# Antibody Fv designs against a Dam-replacing protein HTH domain

The target was the Dam-replacing protein HTH domain-containing protein from a hydrothermal vent metagenome.

Target sequence: MGDLDFLKERTSEFGGWTLEILKIVIELGEKDFSLGQIYAFESSLKEKYPLNMNIQAKIRQQLQVLKKEGILEFYERGYYRVIGRC

Starting Fv, numbered sequentially along each chain: VH: QVQLVQSGAEVKETGESLNISCKVSGNPKYFGRVSWVRQMPGNGLEWMGRIYTLAEATNYRPSFQGHVTISADKSTSTAYLQWRSLKASDTAMYYCARGPGGRLDRNTNSKAFGIWGQGTMVTVSS VL: EIVMTQSPLTLPVTPGAPASISCRSSQSVLNGRGKNYLDWYLQKPGQSPQLLIYLASNRASGVPDRFSGSGSGTDFTLKISRVEAEDVGVYYCMQNLYGYDFGQGTRLEIK

Modelled complex:
């Protein structure tokens, strides 16, 4: 029943990095968010993926995957909007 | 209705460990972002840290980093605040809090603390 | 970490009179999309805090319309148009754009 609960149904479509980024987007619970809000999870992502040497680049890559999958739109530089539900 | 139900009051001595809990009752799908807030006797509110229970990420106010541990158990919809070694200055009321839950539009953003536990009084004697 | 400064710290009010509480942040809490990440909370004697206002001006569910919030950037005000006995307690502002920081509180008293 949270704002972005409808996206929980799509978590089964993804694994690995994409799933982890989707979990963050869902739990931020905001229709609109900035890249910096996702970067705040860098240390927790580093714990899950300790061999990755550029977490921020991976975050940006995975947000593009979520856009391709119809979950996000990029409406300004560094700003994202969840598609669906008002 | 979603409620946050905290564990009971604690009377401890310095150096002892402690684990207090905050259980989401009602609908388990509302087990999400949980924050802990401290209120020392006669003082205001102080955010200690938060856990994103789905993303499994924690963030702490720097003054609490290393002194407390915040964790969660998704299977029981329970968040925890833990000390390995209590100090007398840990005597305080501790609240858990989360977002308002339910449906929000773009203007109602979930960062607010809309739902609070009843508080857990911790008394630490030296 | 953002310092949130409230004034006054103690506010005696005659029942039925208006009240106004100021909150100033050391940094702007306005994001790039025009939202002010500033909440107001009331802690009544012996109770947990409760949300009154979120995003500077939106009343939480169940909060009477005599409570209103205004301001932007670094300067914010909570107003109570007609104070009632049940409004006694400590009022806190909190910013949540960059982490979470509470003001020191304003104790509203009936005099």
């Amino acid at each position: 029943m949270g704002d972005l609960d409808f996206l929980k149904e799509r978590t089964s479509e993804f694994g690995g990095w994409t799933l982890e980024i989707l979990k963050i987007v869902i739990e931020l619970g905001e229709k609109d968010f900035s890249l910096g809000q996702i970067y705040a999870f860098e240390s927790s992502l580093k714990e899950k993926y300790p061999l990755n040497m550029n977490i921020q680049a991976k975050i940006r890559q995975q947000l593009q995957v979520l856009k391709k999958e119809g979950i996000l739109e990029f409406y300004e530089r560094g700003y994202y909007r969840v598609i669906g539900r008002c | 209705q979603v409620q946050l139900v905290q564990s009971g009051a604690e009377v401890k001595e310095t150096g002892e460990s402690l684990n207090i809990s905050c259980k989401v009752s009602g609908n388990p799908k509302y087990f999400g972002r949980v924050s802990w807030v401290r209120q020392m006797p006669g003082n205001g509110l102080e955010w200690m840290g938060r856990i994103y229970t789905l993303a499994e990420a924690t963030n702490y106010r720097p003054s609490f980093q290393g002194h407390v541990t915040i964790s969660a158990d998704k299977s029981t919809s329970t968040a925890y605040l833990q000390w390995r070694s209590l100090k007398a200055s840990d005597t305080a009321m501790y609240y858990c809090a989360r977002g308002p839950g339910g449906r929000l539009d773009r203007n109602t953003n979930s960062k607010a603390f809309g739902i609070w536990g009843q508080g857990t009084m911790v008394t630490v004697s030296s | 970490e953002i310092v949130m400064t409230q004034s006054p710290l103690t506010l005696p009010v005659t029942p039925g009179a208006p009240a106004s509480i100021s909150c100033r942040s050391s940094q702007s809490v306005l994001n790039g999309r025009g939202k002010n990440y500033l909440d107001w909370y009331l802690q009544k004697p012996g109770q947990s805090p409760q949300l009154l206002i979120y995003l500077a001006s939106n009343r939480a569910s169940g909060v009477p319309d005599r409570f209103s919030g205004s301001g932007s950037g670094t300067d914010f005000t909570l107003k109570i148009s007609r104070v009632e006995a049940e409004d006694v307690g400590v009022y806190y502002c909190m910013q949540n754009l960059y982490g979470y920081d509470f003001g020191q509180g304003t104790r509203l008293e009936i005099k």

Every structure and effect described here was computed, and none has been confirmed by experiment.

## 1. VH Lys29→Asn/Tyr30→Glu/Arg33→Tyr/Ala57→Gly

In CDR-H1, VH Lys29 and Tyr30 lay against target Met1, and the VH Lys29 backbone hydrogen-bonded to target Lys8. VH Arg33 bonded to the backbone of target Leu28, while VH Ala57 in CDR-H2 rested on target Phe41.

The design underperformed its parent, the starting Fv, by a wide margin in silico. No reliable binding pose emerged. Disturbing several contacts at once may have been too much, but no single substitution could be blamed.

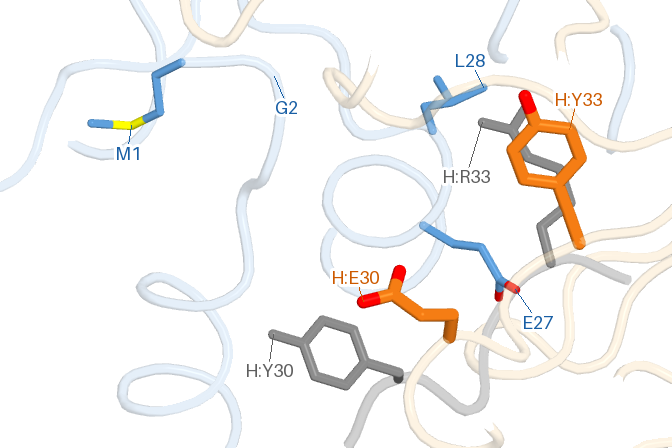
VH Tyr30→Glu/Arg33→Tyr near target Met1, Gly2, Glu27 and Leu28, with old side chains gray, new ones orange and target residues blue. Here and below, any dashes link polar atoms that lie close in one sampled model; the text follows the consensus of the predictions, so the two can differ.

## 2. VH Tyr52→Phe/Leu54→Ala

Both positions lay in CDR-H2. VH Tyr52 contacted target Glu27 and Phe41. VH Leu54 nestled against target Lys23, Ile26 and Glu27, and its backbone hydrogen-bonded to that glutamate.

The predicted effect was strongly negative, and the complex could not be modelled with confidence. Alanine removed most of the leucine's nonpolar surface, a plausible cause, although the lost tyrosine hydroxyl may also have mattered.

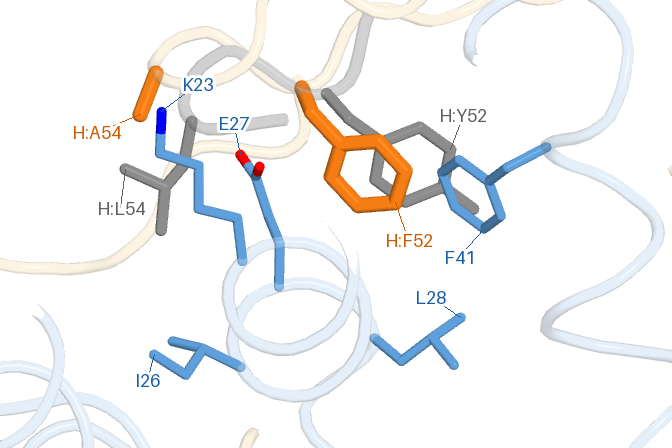
VH Tyr52→Phe/Leu54→Ala overlaid on the parent's pose, with target Lys23, Ile26, Glu27 and Phe41.

## 3. VH Leu104→Phe

VH Leu104, in CDR-H3, only grazed target Asp3.

The predicted effect was neutral, and the parent was kept. The phenylalanine found no consistent partner, which suggested that the extra hydrophobic bulk had nothing to bury itself against.

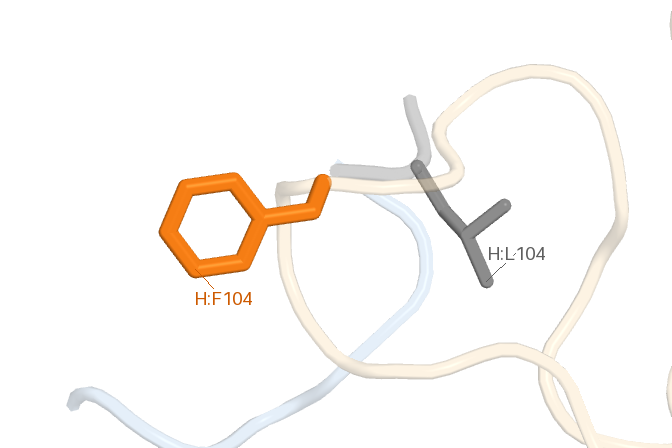
VH Leu104→Phe with the parent overlaid on the new pose and no target residue near enough to draw.

## 4. VH Lys111→Arg

VH Lys111, also in CDR-H3, made only glancing contact with target Glu30 and Gln37.

This design outperformed the parent in silico and replaced it. VH Arg111 formed a salt bridge with target Glu30. Since the charge was unchanged, the gain probably came from geometry: arginine reaches slightly farther, and its flat guanidinium group can offer a carboxylate two hydrogen bonds.

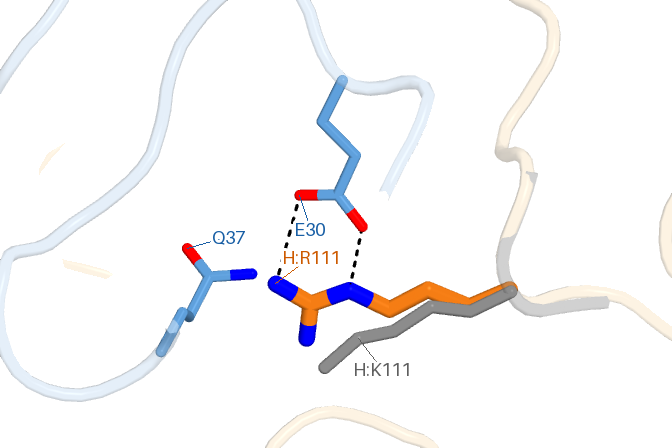
VH Lys111→Arg beside target Glu30 and Gln37.

## 5. VH Gly32→Arg/Leu54→Asn/Arg103→Leu/Arg111→Ser

VH Gly32 in CDR-H1 brushed target Glu27, and VH Arg103 in CDR-H3 had no regular partner. VH Leu54 sat on target Lys23, Ile26 and Glu27, and VH Arg111 paired with target Glu30.

The design fell far below the parent in silico and yielded no dependable pose. Serine could not form the salt bridge, and asparagine put a polar amide on a largely aliphatic patch. Either could have contributed, as could crowding from the arginine at VH position 32.

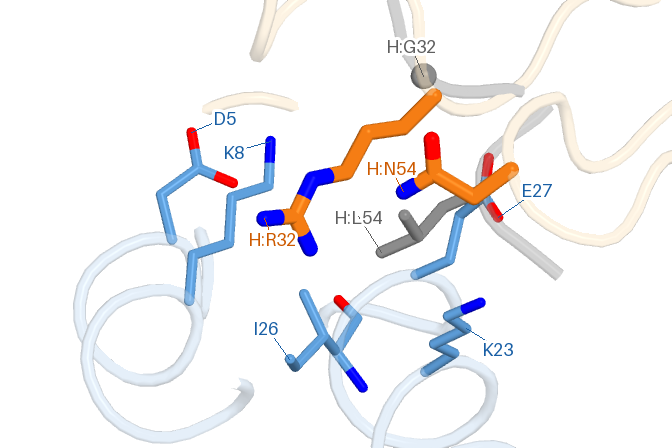
VH Gly32→Arg/Leu54→Asn overlaid on the parent's pose, with target Asp5, Lys8, Lys23, Ile26 and Glu27.

## 6. VH Pro28→Ser/Leu54→Phe/Thr108→Arg/Ser110→Arg

In this parent, neither VH Pro28 (CDR-H1) nor VH Ser110 (CDR-H3) held a stable contact, and VH Thr108 skimmed target Gly2. VH Leu54 occupied its patch on target Lys23, Ile26 and Glu27.

The predicted effect was negative. VH Phe54 extended to target Met1 and Lys8, and VH Arg110 hydrogen-bonded to the backbone of target Gly29. However, the Fv shifted, breaking the hydrogen bond from VH Thr53 to target Glu27 and the salt bridge from VL Arg33 to target Glu76. The added contacts apparently did not repay those losses.

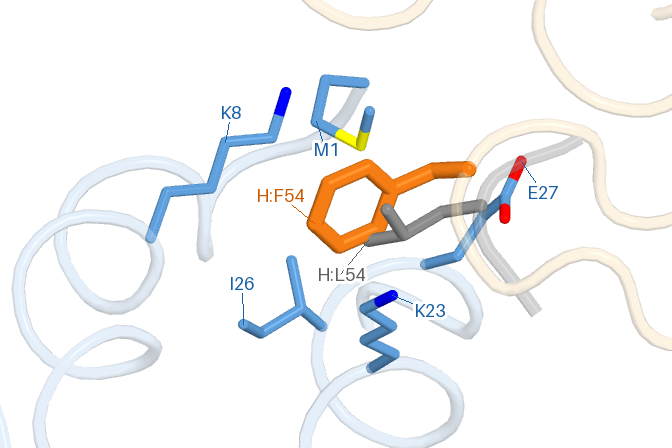
VH Leu54→Phe among target Met1, Lys8, Lys23, Ile26 and Glu27.

## 7. VH Gly32→Ser/Tyr52→Met/Ala55→Pro/Gly102→Gln

VH Gly32 lightly touched target Glu27, as VH Gly102 did target Gly2 and Asp3. VH Tyr52 lay on target Glu27 and Phe41. VH Ala55 contacted target Ile24 and made backbone hydrogen bonds to target Glu27 and Lys48.

The design underperformed badly in silico, with no trustworthy pose. Proline lacks the backbone NH needed to donate a hydrogen bond to glutamate, making it a likely contributor. The lost aromatic ring and two replaced glycines remained alternative explanations.

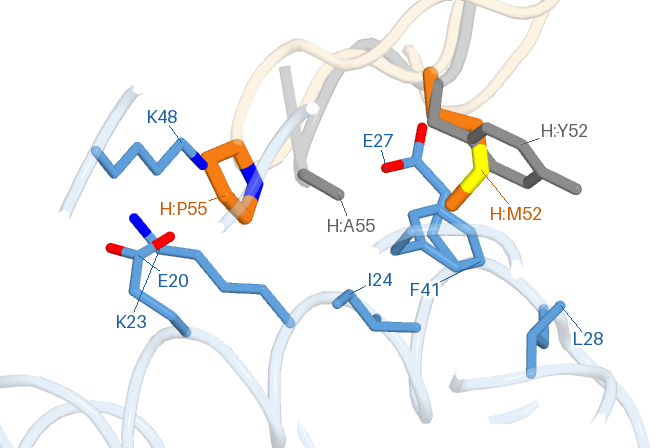
VH Tyr52→Met/Ala55→Pro overlaid on the parent's pose, with target Ile24, Glu27, Phe41 and Lys48.

## 8. VH Lys29→Arg/Leu54→Tyr

VH Lys29 was by now only loosely in touch with target Asp5 and Lys8, while VH Leu54 still lay against target Lys23, Ile26 and Glu27.

The pair had a negative predicted effect. VH Arg29 found no partner, and VH Tyr54 added a contact with target Lys8. As in design 6, the pose moved, and the bonds from VH Thr53 to target Glu27 and from VL Arg33 to target Glu76 disappeared. The repetition suggested that a ring at VH position 54 pushed the Fv out of register.

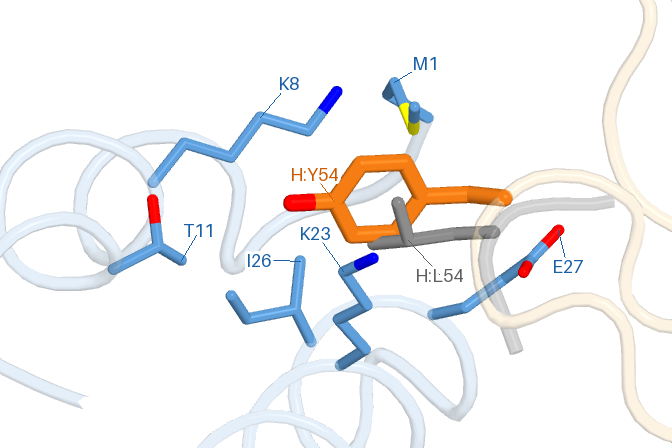
VH Leu54→Tyr with target Lys8, Lys23, Ile26 and Glu27.

## 9. VH Thr53→His/Ala57→Met/Asn109→Ile and VL Arg33→Ile

VH Thr53 hydrogen-bonded to target Glu27 through both backbone and side chain. VH Ala57 met target Phe41, and VH Asn109 grazed target Glu30. In CDR-L1, VL Arg33 lay on target Tyr75 and paired with target Glu76, though close to the like-charged target Arg81.

The predicted effect was large and negative, and the pose was left uncertain. Removing the threonine hydroxyl and the arginine's charge while enlarging two CDR-H2 side chains probably disrupted several anchors together.

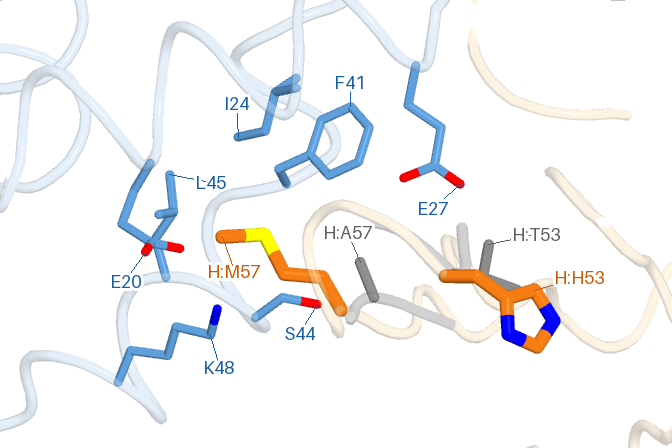
VH Thr53→His/Ala57→Met near target Ile24, Glu27, Phe41 and Lys48.

## 10. VH Lys29→Ser/Thr58→Ile and VL Asn31→Asp/Asn96→Ser

VH Lys29 brushed target Asp5 and Lys8. VH Thr58 (CDR-H2), VL Asn31 (CDR-L1) and VL Asn96 (CDR-L3) had no persistent target contacts.

The predicted effect was positive, and all four substitutions passed into the new parent. Only VH Ser29 engaged the target, through a backbone hydrogen bond to target Lys8. Elsewhere, VH Asn109 gained a hydrogen bond to target Asp32, and VL Arg33 switched its salt bridge from target Glu76 to that aspartate. The benefit may have been partly indirect and could not be assigned to one substitution.

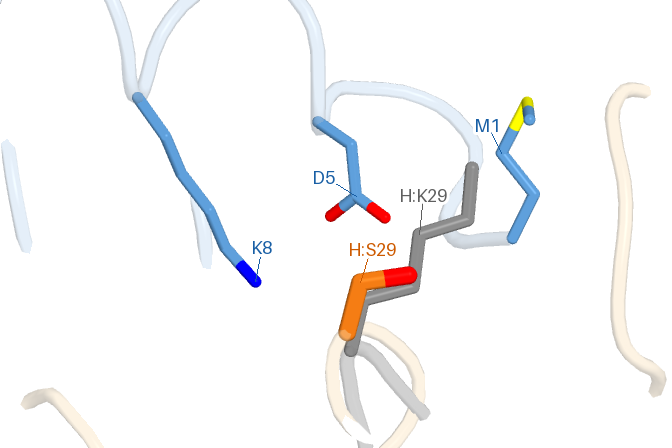
VH Lys29→Ser beside target Met1, Asp5 and Lys8.

## 11. VH Leu104→Phe

This substitution recurred in the new parent, where VH Leu104 still made only marginal contact with target Asp3.

The design was level with the parent in silico and was not retained. The ring skimmed target Asp3 and Gly29, probably too lightly to bury useful surface.

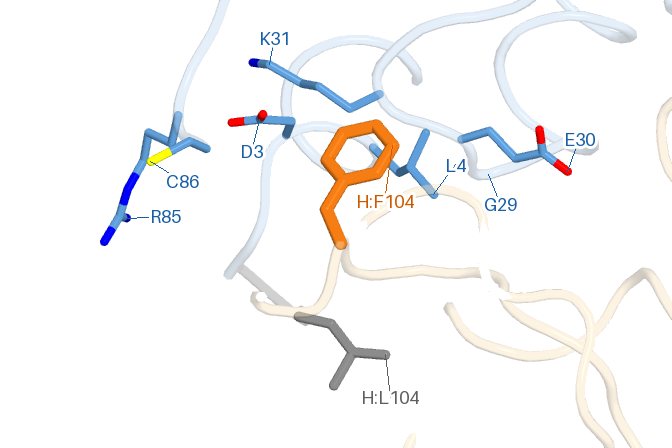
VH Leu104→Phe near target Asp3, Leu4, Gly29 and Lys31.

## 12. VH Ala55→Val

The methyl group of VH Ala55 rested on target Ile24, and its backbone bonded to target Glu27 and Lys48.

Valine underperformed alanine in silico. It kept those interactions and added contacts with target Lys23 and Phe41, but VH Asn109 lost its hydrogen bond to target Asp32. A branched side chain may have fitted too tightly here, with consequences across the interface.

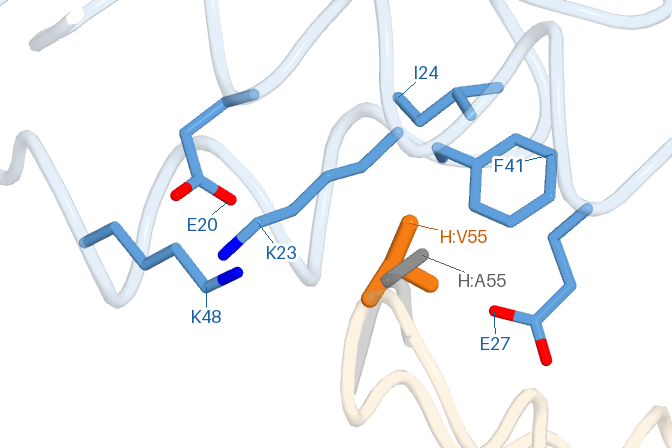
VH Ala55→Val among target Lys23, Ile24, Glu27, Phe41 and Lys48.

## 13. VH Tyr30→Leu/Tyr52→Trp

VH Tyr30 covered target Met1 and Gly2 and hydrogen-bonded to the Met1 backbone. VH Tyr52 lay against target Glu27 and Phe41.

A strongly negative predicted effect followed, with no credible pose. Leucine could not supply the tyrosine's hydrogen bond, and tryptophan may have been too broad for its site. The two effects could not be separated.

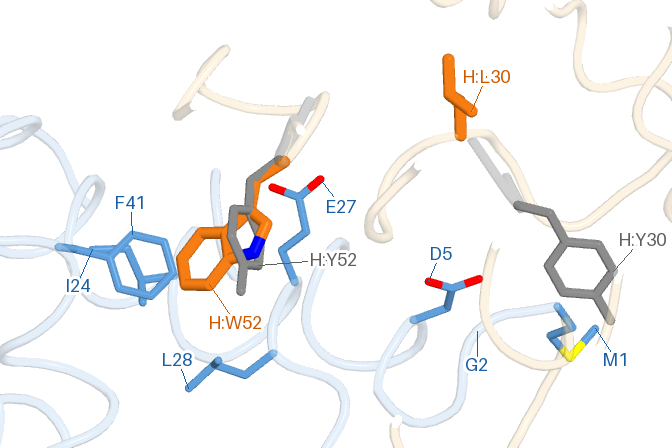
VH Tyr30→Leu/Tyr52→Trp overlaid on the parent's pose, with target Met1, Gly2, Glu27 and Phe41.

## 14. VH Leu54→Ala/Arg103→Met and VL Gly32→Ser/Arg33→Lys

VH Leu54 contacted target Lys23, Ile26 and Glu27. VH Arg103 grazed target Asp3, and VL Gly32 grazed target Tyr79. VL Arg33 paired with target Asp32, lay on target Tyr79 and hydrogen-bonded to target Tyr75.

The design underperformed heavily in silico. In a shifted pose, VH Ala54 kept only its backbone bond to target Glu27, while VH Met103 and VL Ser32 had no stable contacts. VL Lys33 paired with target Glu76 instead, and the bond from VH Asn109 to target Asp32 vanished. Weakening both the leucine patch and the aspartate site probably explained much of the drop.

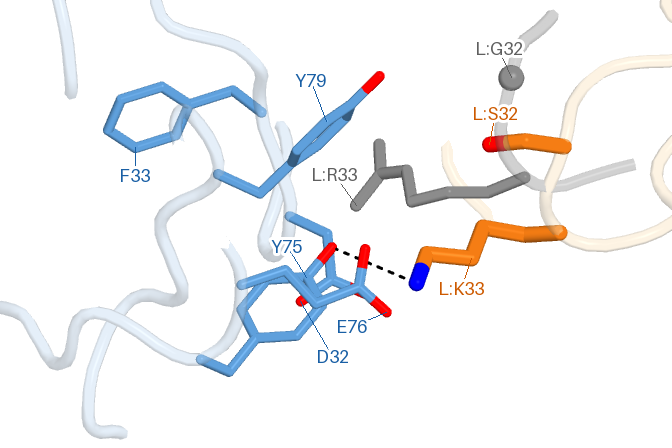
VL Gly32→Ser/Arg33→Lys beside target Asp32, Tyr75, Glu76 and Tyr79.

## 15. VH Leu54→Phe/Asn109→Ser

VH Leu54 held its usual patch. In CDR-H3, VH Asn109 lay against target Glu30 and hydrogen-bonded to the backbone of target Lys31 and Asp32, as well as the Asp32 side chain.

The predicted effect was negative. VH Ser109 kept only the contact with target Glu30. VH Phe54 reached target Lys8, and the pose moved again, costing the bond from VH Thr53 to target Glu27 and the salt bridge from VL Arg33 to target Asp32. Both the ring and the shorter serine may have contributed.

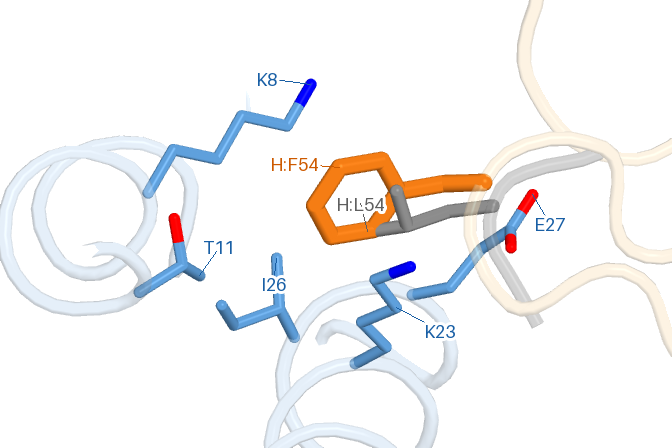
VH Leu54→Phe with target Lys8, Thr11, Lys23, Ile26 and Glu27.

## 16. VH Tyr30→Val/Leu54→Lys

VH Tyr30 lay over target Met1 and Gly2, bonding to the Met1 backbone, and VH Leu54 sat against target Lys23, Ile26 and Glu27.

In silico, the design underperformed by a large margin and gave no convincing pose. Valine lacked the tyrosine's reach and hydroxyl, while lysine would have brought positive charge near target Lys8 and Lys23. Either could have been responsible.

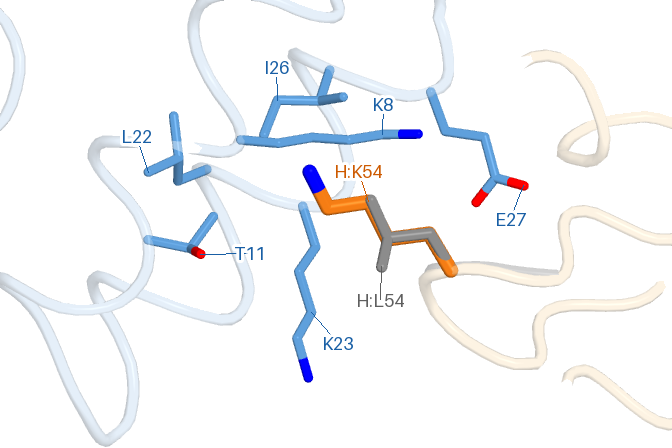
VH Leu54→Lys overlaid on the parent's pose, with target Lys8, Lys23, Ile26 and Glu27.

## 17. VH Pro28→Ser/Gly99→Pro

Neither VH Pro28 in CDR-H1 nor VH Gly99 at the base of CDR-H3 made a lasting target contact.

The design outperformed the parent in silico and took its place. VH Ser28 only brushed target Met1, and VH Pro99 stayed clear of the target, but CDR-H3 engaged differently. VH Gly102 made a backbone-to-backbone hydrogen bond with target Asp3, VH Leu104 settled on target Leu4, and VH Ser110 bonded to target Glu30. VH Ser29 lost its bond to target Lys8, and VH Asn109 let go of target Glu30 and Lys31. Proline may have stiffened the loop in a useful shape, though it was not tested alone.

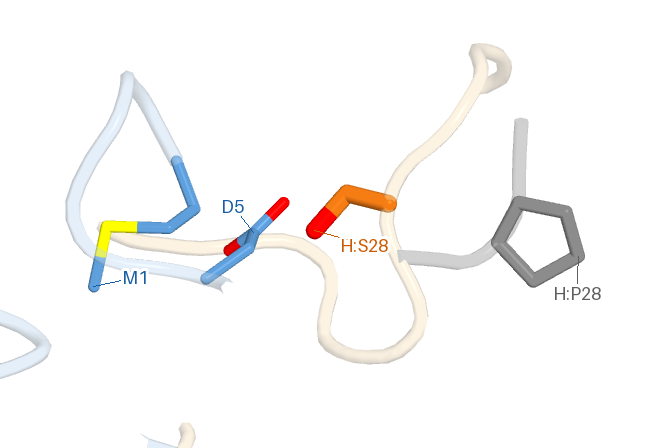
VH Pro28→Ser near target Met1 and Asp5.

## 18. VH Ser110→Arg

VH Ser110 now sat against target Glu30 and hydrogen-bonded to it.

The predicted effect was negative, so the serine stayed. The arginine spread across target Asp3, Gly29 and Glu30 and bonded to the Gly29 backbone, as in design 6, but formed no salt bridge. It seemed too long to replace serine's short-range bond to the carboxylate.

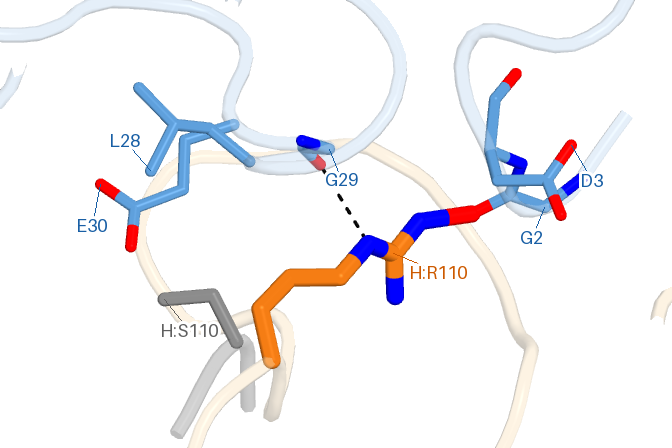
VH Ser110→Arg among target Asp3, Gly29 and Glu30.

## The best design and what the target favored

Design 17 was the best overall, far outperforming the starting Fv in silico with a confidently predicted interface. It carried VH Pro28→Ser/Lys29→Ser/Thr58→Ile/Gly99→Pro/Lys111→Arg and VL Asn31→Asp/Asn96→Ser.

Final sequence: VH: QVQLVQSGAEVKETGESLNISCKVSGNSSYFGRVSWVRQMPGNGLEWMGRIYTLAEAINYRPSFQGHVTISADKSTSTAYLQWRSLKASDTAMYYCARPPGGRLDRNTNSRAFGIWGQGTMVTVSS VL: EIVMTQSPLTLPVTPGAPASISCRSSQSVLDGRGKNYLDWYLQKPGQSPQLLIYLASNRASGVPDRFSGSGSGTDFTLKISRVEAEDVGVYYCMQSLYGYDFGQGTRLEIK

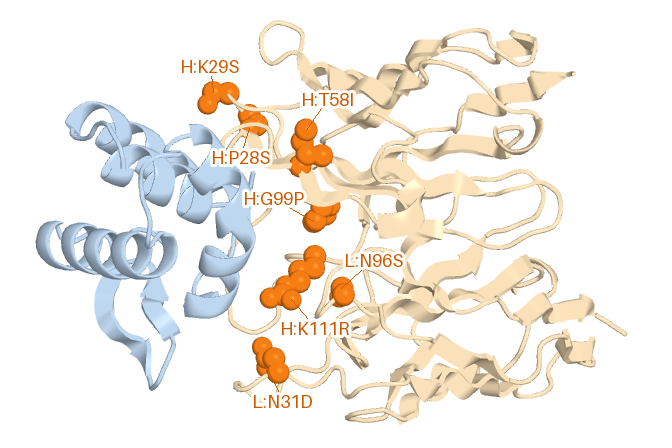
The final complex, with the target pale blue, the Fv pale orange and side chains that differ from the start shown as orange spheres.

The predictions favored an intact CDR-H2 wrapped around target Glu27, bonding to it through the backbone of VH residues 53 to 55 and the VH Thr53 hydroxyl. VH Arg33 added bonds to the backbone of target Glu27 and Leu28. The preferred packing was a medium aliphatic side chain, VH Leu54, on target Lys23 and Ile26, with small VH Ala55 on target Ile24 and Phe41. VH Tyr52 and Ala57 also met target Phe41, and VH Tyr30 covered target Met1 and Lys8. Every design that changed these positions underperformed, although only VH Ala55→Val was tested alone.

Around that core, the predictions favored well-placed partners for the target's acidic residues. These were VH Arg111 and the short VH Ser110 for target Glu30, VL Arg33 for target Asp32, and the backbone of VH Gly102 and Arg103 for target Asp3. VH Lys111→Arg was the only gain traced to one substitution, and the others came from combined changes at positions with little or no target contact.

The predictions argued against aromatic, polar or very small residues at VH position 54, added bulk at VH position 55 and arginine at VH position 110. Larger side chains often touched more of the target yet lowered the predicted performance, probably because they displaced well-aligned hydrogen bonds and salt bridges.